# Side-chain substitutions in a minibinder against Glycerophosphoryl diester phosphodiesterase

The target is Glycerophosphoryl diester phosphodiesterase from Salinimicrobium. Every structure and binding outcome described here was computed by a structure prediction model; none was measured.

Target sequence: MRSITELSNPNVQVIGHRGHVSAYPENSIEGFISAVALGADALEMDLVISKDHQVVVSHEPYMKASYMISPEGKRINKNGERDYNLYEMPYDSIQQYILGMLPNAKFRKQRQINTHKPLLTSVLDTVQAFIKHQNLEPVKYYLEIKSDPGEYNIFQPQPEEFAAVVMEIVKEKNLEDQVVLMSFDSNIINTIQNKYPHIKVSYLLYRKGIEKGLRELTIQPEYISPYYKQLKNAQTVTSLQNRGLKVVPWTVNRKNDILNMLNYGVDGIITDYPEPVLKEKNKLSPK

Starting binder sequence: DKKKLKAQIKEIEKAFKNLQEALIEDKSSSSSSSFDFVLSKVESGISSFSDEEKSFVKFLKSEIKKAPGGSLKDKSKFLSWFGIVLIMLEARLE

Here is the predicted structure of the unmutated complex.
């Protein structure tokens, strides 16, 4: 049986991926509240833009047929799902689509509830109110900006506009010290660092190697968020930390992978299963 | 006791699920009596909440009142309100 070792970080951030997707629909207020109630240190969520320039919390910039239902209660045709382009829809229309009523084969214990894709402002208002009224510790918000260079002006705006719309909300809510802006798009990471130098960012990496990815950035980010399999051992993590990077891999779900990431001493863990990760983290601090 | 709370949660969950399905099938007309029934069950279940928990429930109710109309948008906020209260009730079984 593997155990936590001396390199483990007792302050590791447990980050609920799309909230609490193993128990509630992804990117839903219910899922975010559930993750906070469990004691997650942070929430990860995905941001897209509507036609009327609202920031909508959604992993895809379109209505994905595998988990969305039309306002009329009908399934969406998979072959045409990209035609339900959120960037071409006003939020009042987006809100009428039904999230959470289709069974999710990947998350068999996920509850079926009738909910909707929320506004970022609604998520932040509700989570902040929950924390305040429950007298809980503040959480961090890892906000993934769904910017894709191949799809500027089709599924999302140019980096400068996208960043500005998100930052307007962050500033209005006085949450600048509680957010980490994330993206796979190096153009928007560079844009954010140049225009908002006090805002923490994380560069998301999947197939691109860490060193190649860092060379695309004009300013070193405070965080790096590689796919967890890129972290081969504790020395890889320590080397990045010695350069001033906080290391926050995704998406760490299996127990052996959770233990590996904890033993490597990562700064945070983005997971679909926050409860098992919290259980292992709590062993680092005897009660 | 936890057995009584668990039974209350199941009853609320069943009523909530029935309301959710009715709203999908009839987007505008299955309505205030089903809502009042579910609300009555929730109010009974939260009577033992702390002042902090009740304060948050009051916040949620105020969000619904801001748009108390019969629009689908208002009903979606209403359904989310019940979902969040179920999460809070289940947390007490912890």
């Amino acid at each position: 049986m593997r155990s936590i070792t001396e390199l483990s970080n007792p302050n590791v951030q447990v980050i609920g991926h799309r909230g609490h997707v193993s128990a509630y629909p992804e990117n839903s207020i219910e899922g975010f509240i559930s993750a906070v109630a469990l004691g997650a240190d942070a929430l990860e969520m995905d941001l897209v833009i509507s036609k009327d320039h609202q920031v909508v919390v959604s992993h895809e910039p379109y209505m994905k047929a595998s988990y969305m239902i039309s306002p009329e209660g009908k399934r969406i045709n998979k072959n045409g799902e990209r035609d339900y382009n959120l960037y071409e829809m006003p939020y009042d229309s987006i809100q009428q689509y039904i999230l959470g009523m289709l069974p999710n084969a990947k998350f068999r214990k996920q509850r079926q509830i009738n909910t909707h894709k929320p506004l970022l402002t609604s998520v932040l208002d509700t989570v902040q109110a929950f924390i305040k009224h429950q007298n809980l510790e503040p959480v961090k918000y890892y906000l993934e900006i769904k910017s894709d260079p191949g799809e500027y002006n089709i599924f999302q705006p140019q980096p400068e506009e996208f960043a500005a719309v998100v930052m307007e909300i962050v500033k209005e809510k006085n949450l600048e010290d509680q957010v980490v802006l994330m993206s796979f798009d190096s153009n928007i990471i560079n844009t954010i660092q140049n225009k908002y130098p006090h805002i923490k960012v994380s560069y998301l990496l999947y197939r691109k190697g860490i060193e190649k990815g860092l060379r695309e950035l004009t300013i070193q980010p405070e965080y790096i968020s590689p796919y967890y399999k890129q972290l081969k051992n504790a020395q890889t993590v320590t080397s990045l930390q010695n350069r001033g990077l906080k290391v926050v891999p995704w998406t760490v779900n299996r127990k052996n992978d959770i233990l590996n990431m904890l033993n490597y001493g990562v700064d945070g863990i983005i997971t679909d299963y926050p409860e098992p990760v919290l259980k292992e983290k709590n062993k680092l601090s005897p009660k | 006791d936890k057995k009584k709370l668990k039974a209350q949660i199941k009853e609320i969950e069943k009523a909530f699920k029935n309301l959710q399905e009715a709203l999908i099938e009839d987007k505008s007309s299955s309505s205030s009596s089903s809502f009042d029934f579910v609300l009555s069950k929730v109010e009974s279940g939260i009577s033992s909440f702390s002042d902090e928990e009740k304060s948050f429930v009051k916040f949620l109710k105020s969000e619904i009142k801001k748009a108390p109309g019969g629009s689908l948008k208002d009903k979606s906020k209403f359904l989310s309100w019940f979902g969040i209260v179920l999460i809070m009730l289940e947390a007490r079984l912890e």

## Lys73→Asn, Ile84→Asn and Met88→Val

All three substitutions fall on helix 4 of the binder. In the starting design, the first template, Lys73 forms a salt bridge with target Asp92, Ile84 packs against target Ile29 and Ile33, and Met88 lies against target Phe130. The triple substitution ranks worse than the template, which stays in place. The model does not settle on a position for the new side chains, so no replacement contacts can be read. A likely reason is the combined loss of a positive charge facing Asp92 and of greasy surface facing the isoleucines, though the three effects cannot be separated.

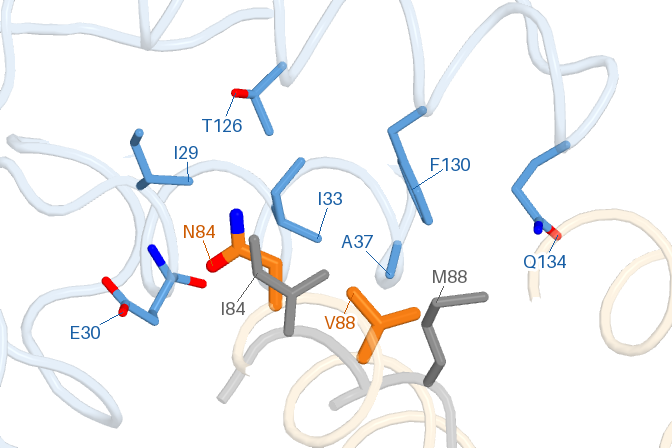
Ile84→Asn and Met88→Val near target Ile29, Ile33 and Phe130, with the old side chains in gray, the new ones in orange and the target's residues in blue. In every panel, a dashed line is a polar contact in that particular model; the description keeps to bonds found in a majority of the models.

## Gln20→Asn, Ser76→Gln and Trp81→Tyr

Gln20, on helix 1, packs against target Ile113 and Asn114. On helix 4, Ser76 rests on target His116, while Trp81 has no steady contact with the target. Together, these substitutions come out far ahead in the prediction, and the design becomes the template. Asn20 now packs on target Met101 and Asn114, and Gln76 packs on target Gln96 while its side chain hydrogen-bonds to the backbone of Gln95 and Gln96. The longer, polar Gln76 probably helps by reaching those groups, but no single substitution can be given the credit.

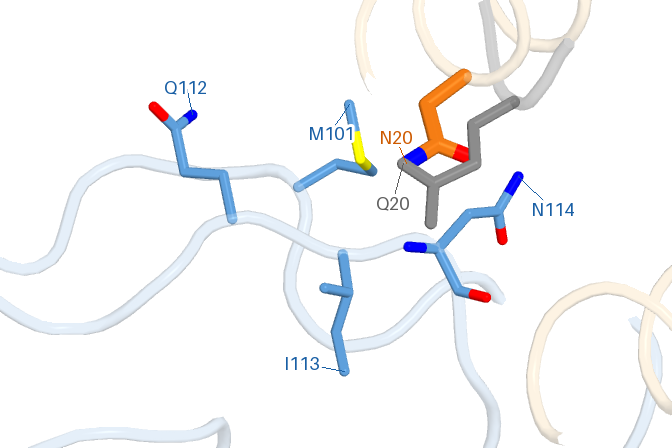
Gln20→Asn beside target Met101, Gln112, Ile113 and Asn114.

## Glu21→Asp, Ile24→Val and Ser55→Asn

On helix 1, Glu21 has no steady target contact and Ile24 packs on target Gly73 and Met101. Ser55, on helix 3, packs on target His133 and hydrogen-bonds to it. The calculation disfavors this combination, and the template is unchanged. Val24 makes only slight contact with Glu72, Gly73 and Met101 of the target, and Asn55 keeps its packing on His133 without the hydrogen bond. The smaller Val24 and the missing hydrogen bond may both contribute.

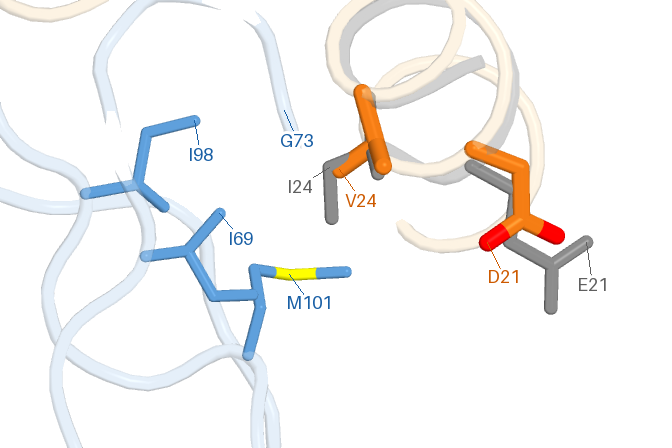
Ile24→Val and Glu21→Asp near target Ile69, Gly73, Ile98 and Met101.

## Ile84→Leu

Ile84 sits on helix 4 and packs against target Ile29. Replacing it with leucine changes the shape of the side chain but not its greasy character. The design ranks worse, and the template keeps its isoleucine. Leu84 actually touches more of the target, packing on Ile29, Glu30 and Ile33, so the contacts do not explain the result.

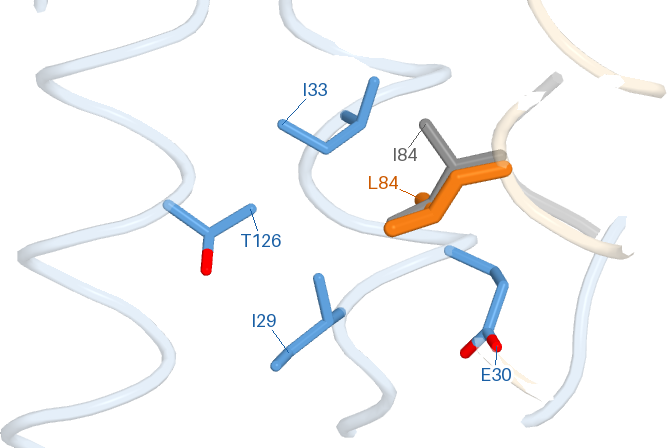
Ile84→Leu beside target Ile29, Glu30, Ile33 and Thr126.

## Met88→Leu

Met88, further along helix 4, makes only light contact with target Phe130 in the current template. Leucine is another hydrophobic residue, but a branched one. This substitution falls far behind in the prediction, so Met88 is retained. Leu88 packs more firmly on Phe130, yet Asn20 no longer packs on target Asn114, and Gln76 loses its hydrogen bond to the backbone of target Gln95. The local gain may therefore be outweighed by polar contacts lost elsewhere.

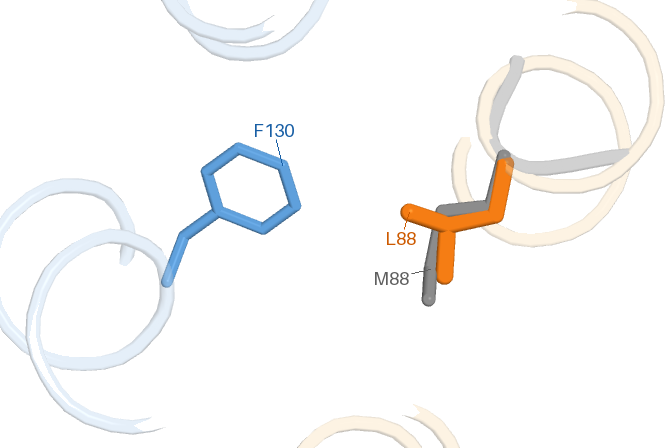
Met88→Leu beside target Phe130.

## Ser55→Asn, Phe59→Met and Lys73→His

Two of these positions lie on helix 3: Ser55, which packs on and hydrogen-bonds to target His133, and Phe59, which packs on target Thr126 and Ala129. The third, Lys73 on helix 4, holds its salt bridge with target Asp92. The calculation strongly disfavors the combination, and the template stands. The new side chains have no reliably predicted placement. Histidine is a weaker source of positive charge than lysine, which may cost the pairing with Asp92, but the shares of the three substitutions remain unknown.

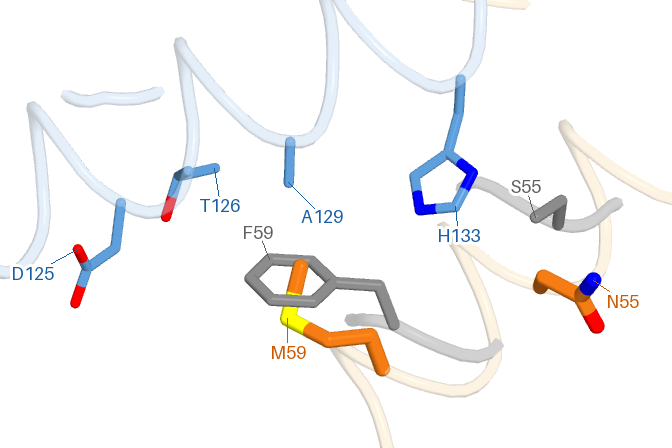
Phe59→Met and Ser55→Asn near target Asp125, Thr126, Ala129 and His133.

## Glu52→Phe

Glu52, on helix 3, packs on target Gln134, and its backbone hydrogen-bonds to the same residue. Phenylalanine replaces a charged side chain with a large aromatic one. The design ranks far worse than the template, which therefore keeps Glu52. The model gives Phe52 no dependable position. A bulky hydrophobic group is probably a poor match for the polar surroundings of Gln134.

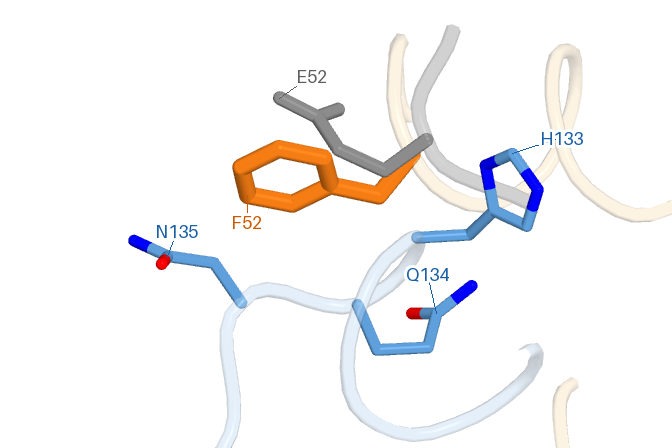
Glu52→Phe near target His133, Gln134 and Asn135.

## Gly70→Asp, Leu79→Ser and Ser80→Ile

Gly70 lies in a loop without steady target contact. On helix 4, Leu79 packs on target Asn114 and Ser80 hydrogen-bonds to target Glu30. This trio is favored by the calculation and becomes the new template. Ile80 packs on target Ile29 and Glu30, whereas Ser79 only grazes Asn114 and Asp70 still has no steady contact. Elsewhere, Ile84 regains target Ile33, but binder Glu13 loses its salt bridge with target Arg111. The added greasy surface of Ile80 beside Ile29 is a plausible benefit, although the trio was not separated here.

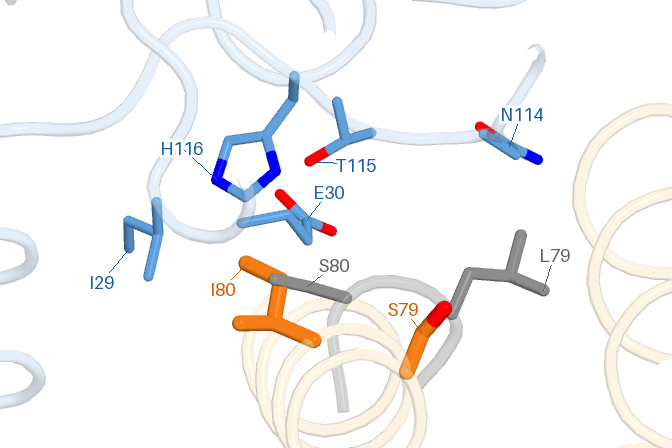
Ser80→Ile and Leu79→Ser beside target Ile29, Glu30, Asn114, Thr115 and His116.

## Ser79→Leu

This substitution restores the original leucine at position 79 while leaving Asp70 and Ile80 in place. Ser79 makes only marginal contact with target Asn114. The leucine version comes out ahead in the prediction and takes over as the template. Leu79 packs on Asn114, and Glu13 again packs on and forms a salt bridge with target Arg111. Because the substitution stands alone, the gain belongs to leucine at this position, probably through its larger contact surface.

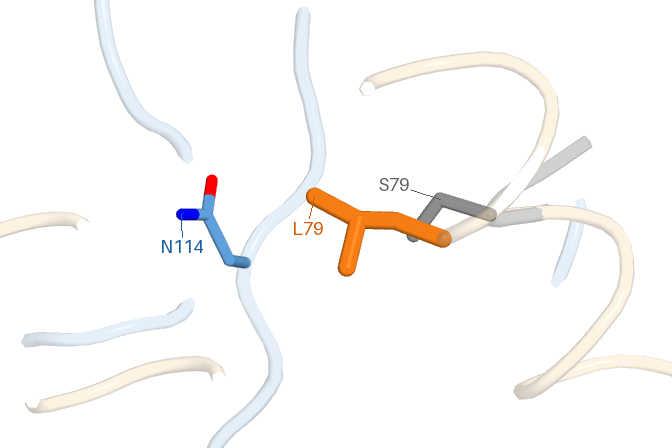
Ser79→Leu beside target Asn114.

## Ser55→Glu

Ser55 on helix 3 packs on target His133 and forms a hydrogen bond with it. Glutamate is longer and negatively charged. The design ranks worse, leaving Ser55 in the template. Glu55 still packs on His133, but the hydrogen bond is gone, which is the likeliest reason for the result.

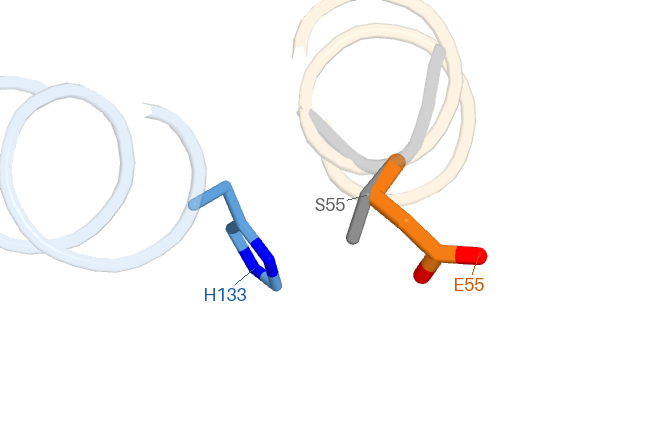
Ser55→Glu beside target His133.

## Phe16→Tyr, Leu23→Ala and Ile24→Val

These helix 1 residues face the target's loops: Phe16 lightly touches Ile113, Leu23 skims Asn114, and Ile24 packs on Met101. The combination is disfavored by the calculation, and the template holds. Tyr16 packs on Ile113 and Val24 on Met101 and Asn114, while Ala23 still just meets Asn114. Away from these sites, Asn20 loses its packing on target Met101 and Ser55 its packing on target His133. Those losses may outweigh the local gains, but the substitution responsible is not identified.

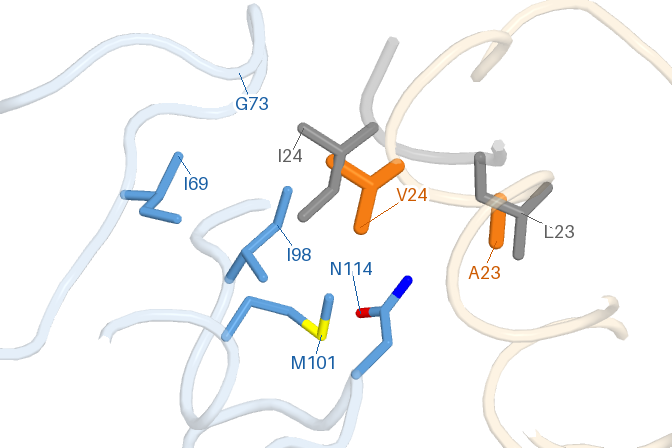
Ile24→Val and Leu23→Ala near target Ile69, Gly73, Ile98, Met101 and Asn114.

## Glu53→Asp, Leu79→Ile and Leu86→Met

Glu53, on helix 3, barely reaches target Gln134. On helix 4, Leu79 packs on target Asn114 and Leu86 on target Arg111. The triple substitution ranks far worse, so none of it is carried forward. Asp53 gains a hydrogen bond to Gln134, but Ile79 has only a weak contact with Asn114 and Met86 has no steady one. Reduced packing along helix 4 is a reasonable joint explanation.

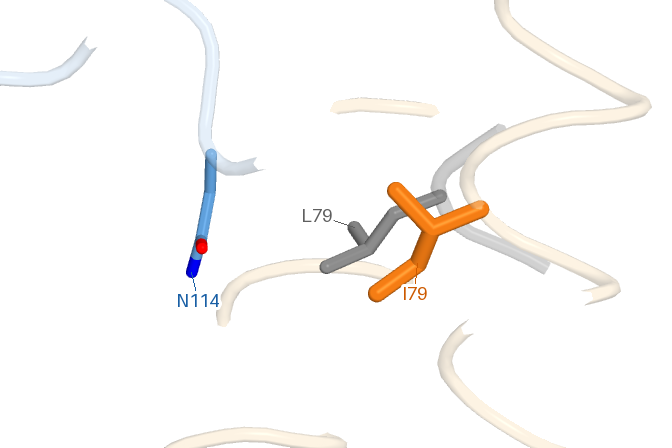
Leu79→Ile beside target Asn114.

## Ile24→Arg, Lys27→Phe and Gln76→Met

Ile24 on helix 1 packs on target Met101, and Lys27 sits in a loop without steady target contact. Gln76 on helix 4 packs on target His116 and hydrogen-bonds to both the side chain and the backbone of target Gln95. This combination lands far behind the template, which is kept. Arg24 packs on target Ile98, Phe27 finds no steady partner, and Met76 retains only His116. Methionine cannot replace the hydrogen bonds of Gln76, a probable part of the cost; the Lys73 salt bridge with target Asp92 is lost as well.

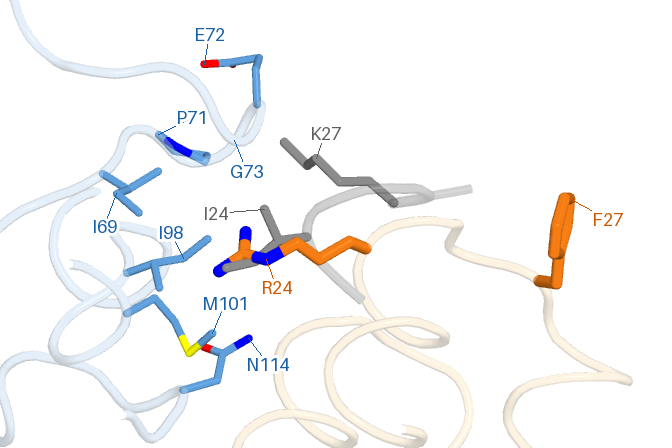
Ile24→Arg and Lys27→Phe near target Ile69, Pro71, Glu72, Gly73, Ile98, Met101 and Asn114.

## Glu21→Arg, Lys27→Phe and Leu79→His

Neither Glu21 on helix 1 nor Lys27 in its loop has a steady target contact, while Leu79 on helix 4 packs on target Asn114. The design comes out behind in the prediction, and the template is unchanged. His79 still packs on Asn114, and the other two new residues remain without steady contact. The listed contacts do not account for the lower rank.

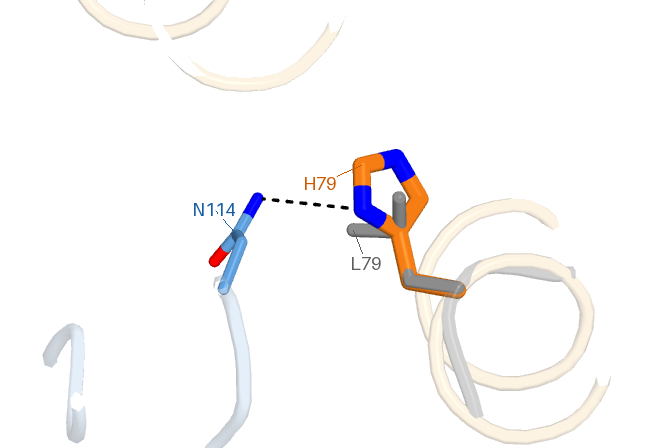
Leu79→His beside target Asn114.

## Val42→Ser

Val42 is on helix 2, with no steady contact to the target. Serine is smaller and polar. The calculation strongly disfavors this substitution, and Val42 stays. Ser42 does not touch the target either, but Asn20 loses its packing on target Met101 and Ser55 its packing on target His133. Val42 may support the binder's own fold, an effect that contacts with the target cannot confirm.

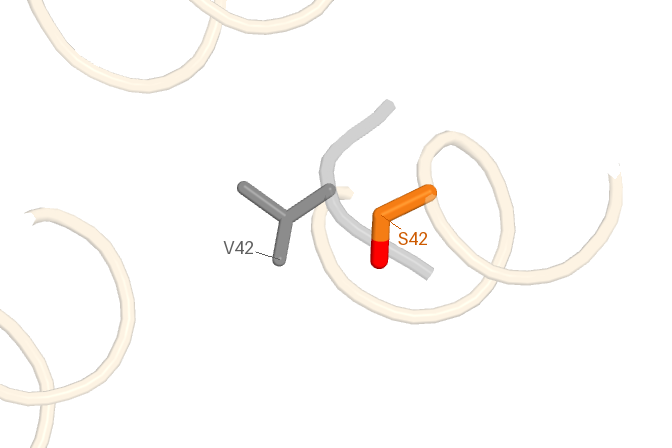
Val42→Ser, with no target residue close enough to be drawn.

## Glu52→Lys, Ser55→Thr and Lys73→Tyr

On helix 3, Glu52 lightly touches target His133, Gln134 and Asn135, and Ser55 packs on and hydrogen-bonds to His133. On helix 4, Lys73 forms its salt bridge with target Asp92 and packs on target Gln95. The combination ranks far worse, and the template remains as it was. No new side chain is placed with confidence. Tyrosine lacks the positive charge that pairs with Asp92, a likely but not isolated contributor.

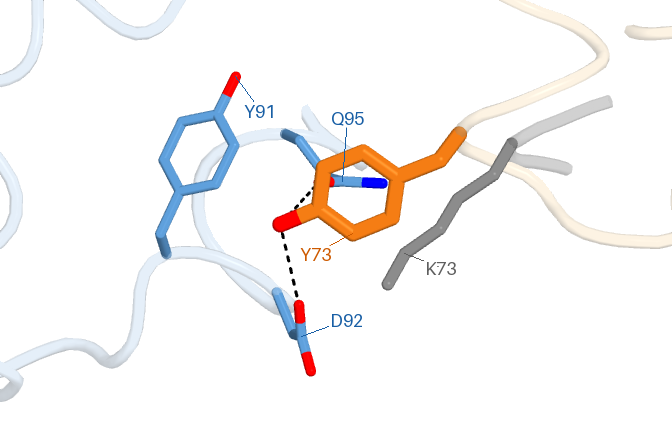
Lys73→Tyr near target Tyr91, Asp92 and Gln95.

## Final design

The best design overall is the one created by Ser79→Leu. Relative to the start it carries Gln20→Asn, Gly70→Asp, Ser76→Gln, Ser80→Ile and Trp81→Tyr, with the original Leu79 restored. It ranks far better than the starting design, and its predicted interface is confident.

Final binder sequence: DKKKLKAQIKEIEKAFKNLNEALIEDKSSSSSSSFDFVLSKVESGISSFSDEEKSFVKFLKSEIKKAPGDSLKDKQKFLIYFGIVLIMLEARLE

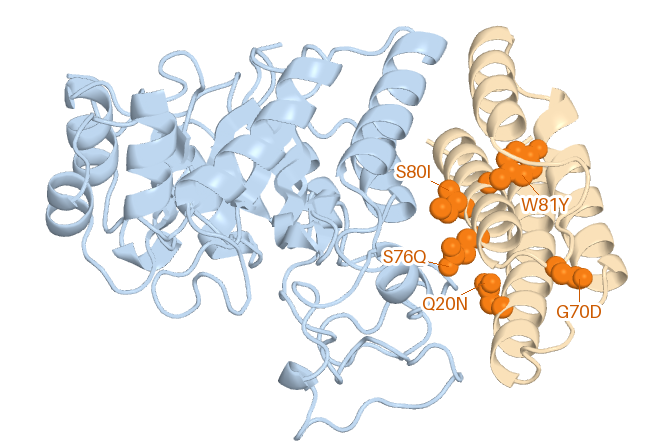
The whole final complex, with the target in pale blue, the binder in pale orange and the side chains that differ from the start as orange spheres.

## What this target wants from a binder

The predictions favor a helix 4 that combines hydrophobic packing with well-placed polar groups. Position 84 favors isoleucine near target Ile29 and Ile33: leucine alone ranks worse, and asparagine appears only in a losing combination. Position 88 favors methionine near Phe130, since leucine alone ranks far worse. Position 79 favors leucine against Asn114; its advantage over serine is isolated, while isoleucine and histidine were tried only alongside other changes. Isoleucine at 80 and glutamine at 76 look useful, but both arrived in winning combinations.

Charge and hydrogen bonding matter at the edges. Lys73 suits target Asp92, and asparagine, histidine and tyrosine there all occur in losing combinations. Ser55 is best kept small and able to hydrogen-bond to His133: glutamate alone ranks worse, and asparagine and threonine fare no better in combinations. Glu52 should not become phenylalanine, and lysine there is also suspect. Binder Glu13 and Glu90 both form salt bridges with target Arg111 and, though untested, are sensible to keep.

On helix 1, Ile24 packs on Met101, and combinations carrying valine or arginine there rank worse. Val42 shows that a residue away from the interface can still matter. Overall, the predictions advise against trading charged or hydrogen-bonding groups for bulky hydrophobic ones at polar sites, and against assuming that more local contact means a better design.